# Mutating a minibinder against a bacterial VOC family protein

The target is a VOC family protein from bacteria.

Target sequence: MARMGNPVVHFEVGCRDKDRSAKFFSDCFGWEAGPYHDLAKSLTPGGDSIDGHVTALGHEPHNYVLFYIEVEDIAAALEKVTAEGGAAHIGPLEIPGDGRSFAWFKDPDGNMLGLITPKAD

Starting binder sequence: MEKVEYERIGGFDFYLVFDDDEDDEDDDELEVRLLYNGKLVFRRKFLKESGVTAETVERFLEQIEQIMDQLKDQSPETIVRILERLFSVLAMVQ

The two are predicted to dock like this:
Amino acid sequence: MARMGNPVVHFEVGCRDKDRSAKFFSDCFGWEAGPYHDLAKSLTPGGDSIDGHVTALGHEPHNYVLFYIEVEDIAAALEKVTAEGGAAHIGPLEIPGDGRSFAWFKDPDGNMLGLITPKAD
Amino acid sequence: MEKVEYERIGGFDFYLVFDDDEDDEDDDELEVRLLYNGKLVFRRKFLKESGVTAETVERFLEQIEQIMDQLKDQSPETIVRILERLFSVLAMVQ
Repeated sequence: MARMGNPVVHFEVGCRDKDRSAKFFSDCFGWEAGPYHDLAKSLTPGGDSIDGHVTALGHEPHNYVLFYIEVEDIAAALEKVTAEGGAAHIGPLEIPGDGRSFAWFKDPDGNMLGLITPKAD
Repeated sequence: MEKVEYERIGGFDFYLVFDDDEDDEDDDELEVRLLYNGKLVFRRKFLKESGVTAETVERFLEQIEQIMDQLKDQSPETIVRILERLFSVLAMVQ
């Protein structure tokens, strides 16, 4: 049998202030922080870690943590999510210019999480 | 010279504002403005370094239009929050 589970490949942390949040993780844990977009800062923990970002969207909930699970077929994954007591929330949507697609779903306890397709090599 | 492109999706007005001065290499700002009932409900600037262009946003809006039925039972306030979060995904193209 091939791979037993789909990996987590990215994380996202909600915040009220992207620069303050990025500095917090940098000062506490030595993570590198860099540009991402006007509402977010990248976080690079280093080593074999996945990377992520903090985002200040300016609305509630401002505090959240989500991660993105890599899947080959988002529609098929969302069918499994729904069959197992979760719910699709948004997507699938293609990311223009990237070649990947993503979606957001809720698990049975209401946690919002993400799905994303693999990067092309 | 400032250009404005416009599209209406699901009762929301989207304005794409950018400088299309072909002789000016500094026309690198693109701004999306979202209005509801004539009132600005959010705006988002994309710097040249982000790689986000008017075409990028236009293609993204086409996909948002396709999913608007999934949002029809949500309040306008909730839809605005969802849309703002969706636009943050464009930066994941890093």

Every structure and every change in binding described here is a computed prediction, not a measurement.

## S88Y

Q: Can you tell me if S88Y compromises binding?

A: No, predicted binding is intact, and the starting design remains the running best. On the binder's second helix, Ser88 only grazes the target's His37 and Leu57. Tyrosine packs against target residues Tyr36, His37, Ala40 and His53 and hydrogen-bonds to His53, yet the extra contact brings no clear advantage.

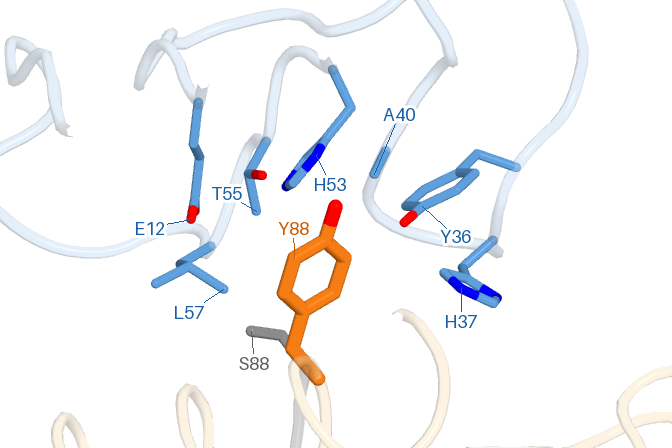
S88Y, with the old side chain in gray, the new one in orange, and target residues including Tyr36, His37, Ala40 and His53 in blue. Dashes in these pictures mark polar contacts in a single prediction; some don't hold up in repeat predictions, and the text doesn't count them.

## Q70L

Q: What is the verdict on Q70L?

A: Neutral in the prediction, so the mutation is not kept. Gln70, on the binder's first helix, skims the target's His89, Ile90 and Gly91, and leucine finds no steady partner. There seems to be little here to lose.

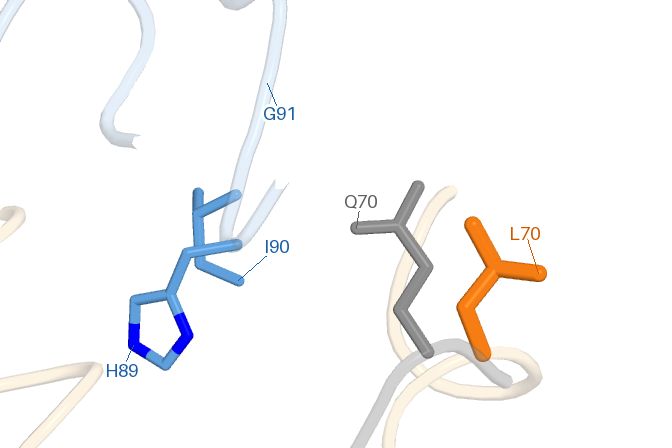
Q70L beside the target's His89, Ile90 and Gly91.

## E84F

Q: Could E84F boost the binder's affinity for the target?

A: No, predicted binding stays level, and Glu84 remains. This glutamate on the binder's second helix brushes the target's Leu39, Leu57 and His59. Phenylalanine packs against them all, as a hydrophobic ring might, and the contacts do not explain why that earns nothing.

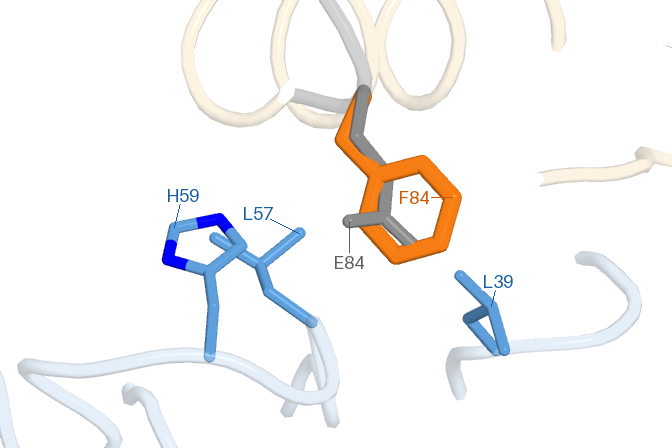
E84F with the target's Leu39, Leu57 and His59.

## L47F

Q: Does L47F compromise binding?

A: It doesn't; it is predicted to strengthen it, and this candidate becomes the running best. Leu47, on the binder's fourth strand, has no lasting contact with the target. Phenylalanine lies against the target loop of Pro35, Tyr36, His37 and Asp38. Its longer, flat side chain probably reaches a surface that leucine cannot, outweighing the packing lost between binder Ile67 and target Ile90.

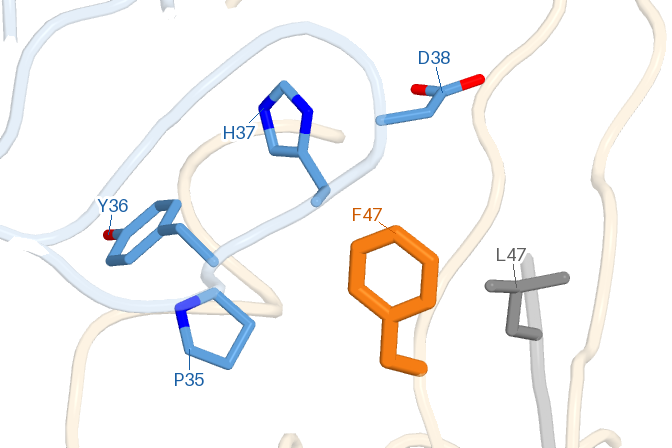
L47F with the target loop from Pro35 to Asp38.

## R44K

Q: And the verdict on R44K?

A: Detrimental to predicted binding, so it is dropped. Arg44, also on the binder's fourth strand, packs against the target's His37 and Leu39 and forms a salt bridge with Asp38. Lysine keeps the positive charge but retains only the His37 contact. Elsewhere, binder Thr56 loses its packing on target Pro96. Charge alone apparently cannot replace arginine's fit.

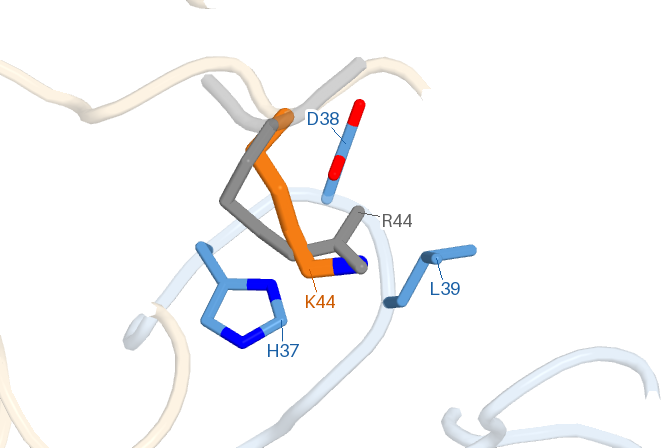
R44K with the target's His37, Asp38 and Leu39.

## R44I

Q: Could R44I raise affinity?

A: Yes, it is predicted to, and it joins L47F in the running best. Isoleucine gives up the salt bridge to the target's Asp38 but still packs on His37 and Leu39, while binder Val80 gains contact with target His59. Set beside lysine, this suggests that a snug nonpolar fit matters more than charge. Isoleucine's branched side chain also suits a strand.

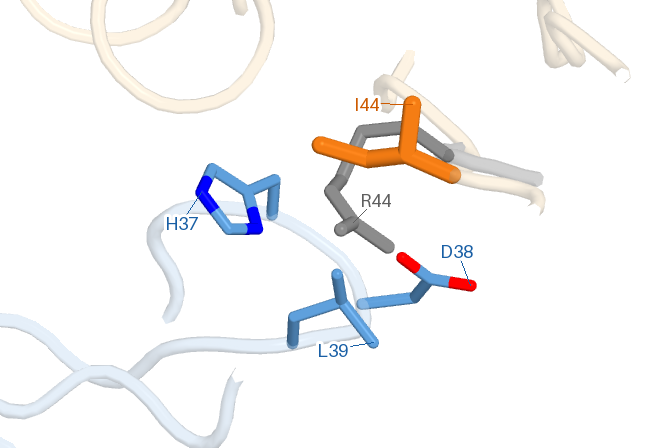
R44I with the target's His37, Asp38 and Leu39.

## I67S

Q: Can you tell me if I67S weakens binding?

A: Yes, predicted binding is compromised, and the candidate is set aside. Ile67, on the binder's first helix, rests on the target's Leu93, whereas serine scarcely reaches Pro92 and Leu93. Binder Gln63 also loses its packing on Leu93, and binder Ile82 on target Ile90. A small polar residue probably leaves this hydrophobic patch underfilled.

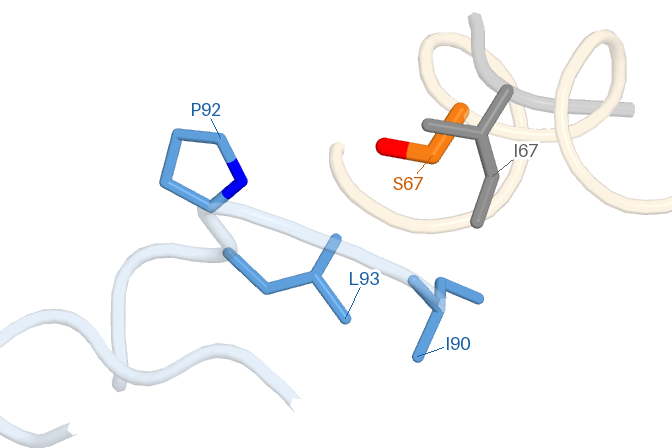
I67S near the target's Ile90, Pro92 and Leu93.

## T78E

Q: What is the verdict on T78E?

A: Neutral for predicted binding, and the running best stands. At this position on the binder's second helix, neither threonine nor glutamate makes steady contact with the target, so the new charge presumably has nothing to act on.

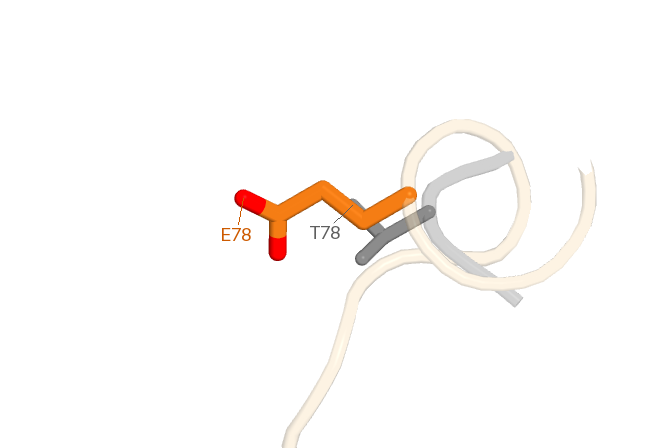
T78E, with no target residue close enough to be drawn.

## S88R

Q: Could S88R boost binding?

A: No, predicted binding falls sharply, and the mutation is discarded. In the running best, binder Ser88 hydrogen-bonds to the target's His37. Arginine trades this for a salt bridge with target Glu12, a hydrogen bond to Tyr64 and packing on Thr55 and Leu57. That sounds attractive, but binder Phe47, Val80 and Glu84 lose their packing on target Pro35, His59 and Leu57, respectively. Accommodating the long side chain may unsettle the surrounding interface.

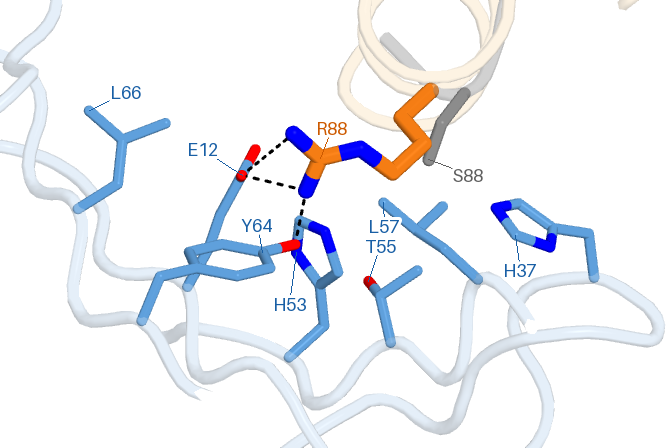
S88R with target residues including Glu12, His37, Thr55, Leu57 and Tyr64.

## I67Y

Q: Does I67Y compromise binding?

A: No, predicted binding holds about steady, and Ile67 stays in the binder. Tyrosine gives up isoleucine's packing on the target's Leu93, settling against Gly91 and hydrogen-bonding to its backbone. Unlike serine, it may be large enough to replace the contact it loses.

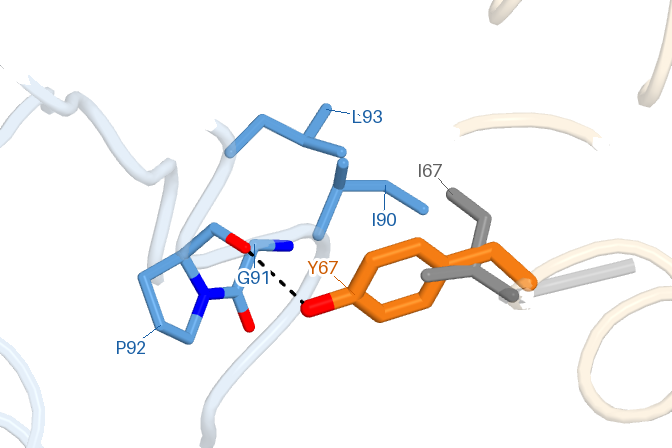
I67Y with the target's Ile90, Gly91, Pro92 and Leu93.

## S88D

Q: And the verdict on S88D?

A: Highly beneficial in the prediction, making this candidate the running best. Where serine hydrogen-bonds only to the target's His37, aspartate bonds to His37, His53 and Thr55 and packs against His53, Thr55 and Leu57. Binder Phe42 also gains packing on target Leu39.

A short carboxylate seems well matched to these hydrogen-bond donors. It does sit near the like charge of target Glu12, but binder Arg85 now forms a salt bridge with that glutamate, which may offset the repulsion.

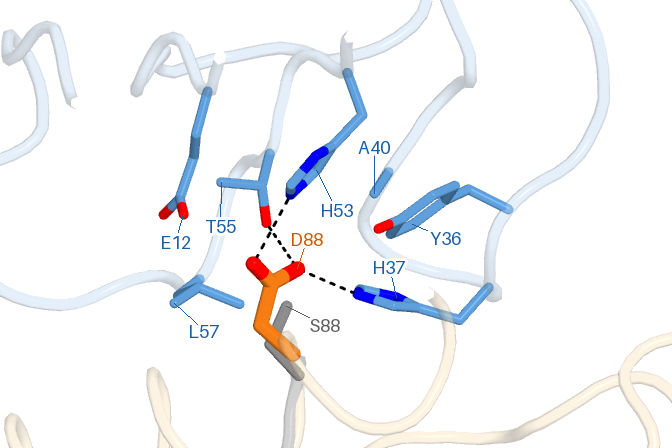
S88D with target residues including Glu12, His37, His53, Thr55 and Leu57.

## Q63E

Q: Could Q63E improve affinity?

A: No, predicted binding stays level, so the mutation is not carried forward. Gln63, on the binder's first helix, packs on the target's Leu93 and Glu94 and hydrogen-bonds to the Glu94 backbone. The similarly shaped glutamate preserves these contacts, and its like charge near Glu94 appears to be tolerated.

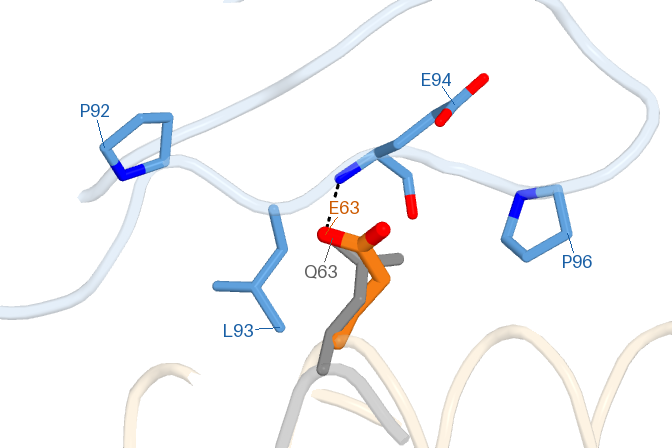
Q63E with the target's Pro92, Leu93, Glu94 and Pro96.

## I44Y

Q: Can you tell me if I44Y compromises binding?

A: Yes, predicted binding weakens, and the binder keeps Ile44. Tyrosine packs on the target's His37 and Leu39 just as isoleucine does, so those contacts do not explain the drop. However, binder Phe42 loses its packing on Leu39, and binder Asp88 on target His53, hinting that the ring crowds its neighbours.

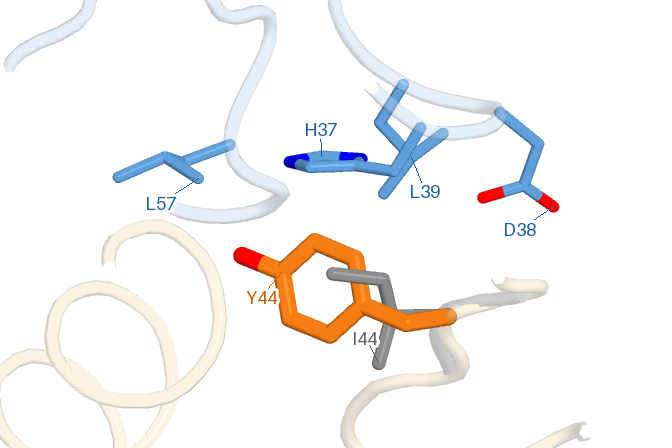
I44Y with the target's His37, Asp38, Leu39 and Leu57.

## D88W

Q: What is the verdict on D88W?

A: Severely detrimental to predicted binding, so Asp88 stays. Tryptophan spreads across the target's Tyr36, His37, Leu39, Ala40, Thr55 and Leu57, but forfeits aspartate's hydrogen bonds. On the binder's strand, Phe42 and Ile44 lose target Leu39, and Arg43 loses its salt bridge to target Asp38. With tyrosine merely matching serine earlier, this site seems to reward well-placed hydrogen bonds over bulk.

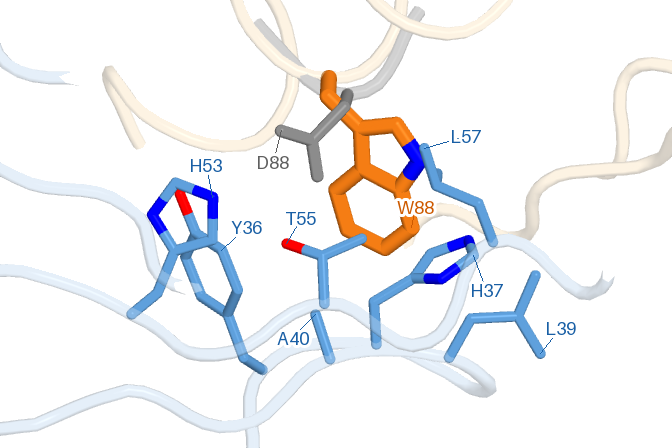
D88W with target residues including Tyr36, His37, Leu39, His53, Thr55 and Leu57.

## F60Y

Q: Could F60Y strengthen binding?

A: No, predicted binding is about the same, and the running best is unchanged. Phe60, on the binder's first helix, packs against the target's Leu93, Pro96 and Phe102. Tyrosine retains Pro96 and Phe102, which is apparently enough, and its hydroxyl finds no hydrogen bond to the target.

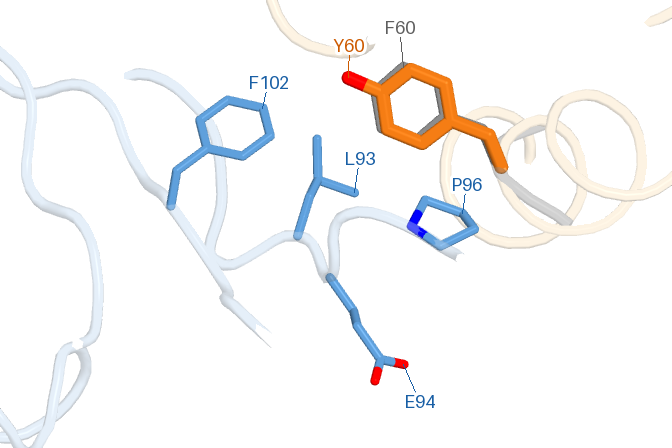
F60Y with the target's Leu93, Glu94, Pro96 and Phe102.

## F46Y

Q: Does F46Y compromise binding?

A: No, predicted binding is intact, though no better, and Phe46 stays. On the binder's fourth strand, phenylalanine packs against the target's His37, which tyrosine only grazes. Binder Arg81 also loses its hydrogen bond to the backbone of target Glu60. Neither contact appears decisive.

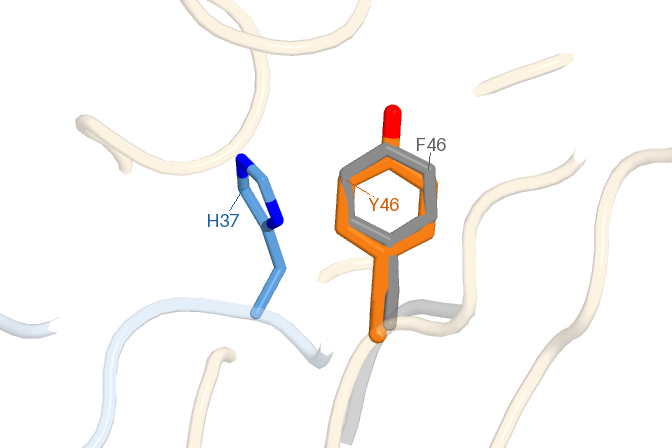
F46Y beside the target's His37.

## The resulting design

The best design overall carries L47F, R44I and S88D. It is predicted to bind far better than the starting design, and its interface is modelled with confidence.

Final binder sequence: MEKVEYERIGGFDFYLVFDDDEDDEDDDELEVRLLYNGKLVFRIKFFKESGVTAETVERFLEQIEQIMDQLKDQSPETIVRILERLFDVLAMVQ

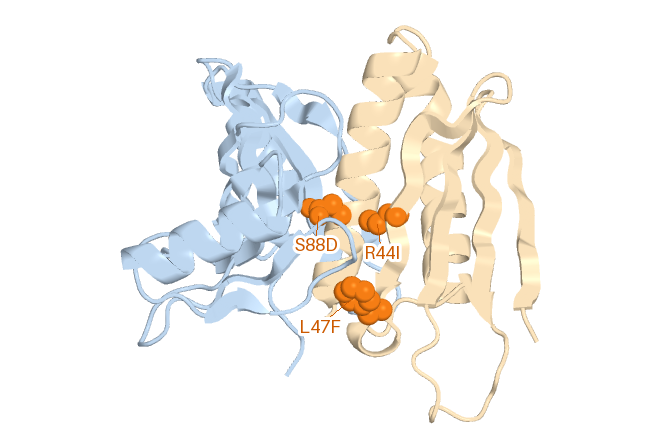
The whole final complex, with the target in pale blue, the binder in pale orange and the side chains that differ from the start as orange spheres.

## What this target wants from a binder

Along the target loop from Pro35 to Leu39, the predictions favor a binder strand with an aromatic ring at 47 and a compact, branched hydrophobic residue at 44, rather than lysine or tyrosine. Binder Arg43 and Lys45 anchor this strand to target Asp38, through a salt bridge and backbone hydrogen bonds respectively.

At binder position 88, they strongly favor aspartate, whose short side chain hydrogen-bonds to the target's His37, His53 and Thr55 while binder Arg85 pairs with target Glu12. Arginine and tryptophan are the residues to avoid there.

Over the target's hydrophobic patch of Leu93, Ile95, Pro96, Phe102 and Trp104, the modelled interface rests on binder Phe60, Ile67, Leu86 and Val89, though the last two are untested. Either phenylalanine or tyrosine serves at 60, and 67 does better with a sizeable side chain than with serine. The mutations tried at binder positions 46, 63, 70, 78 and 84 make little predicted difference. Overall, the predictions favor contacts that are added without dislodging those around them.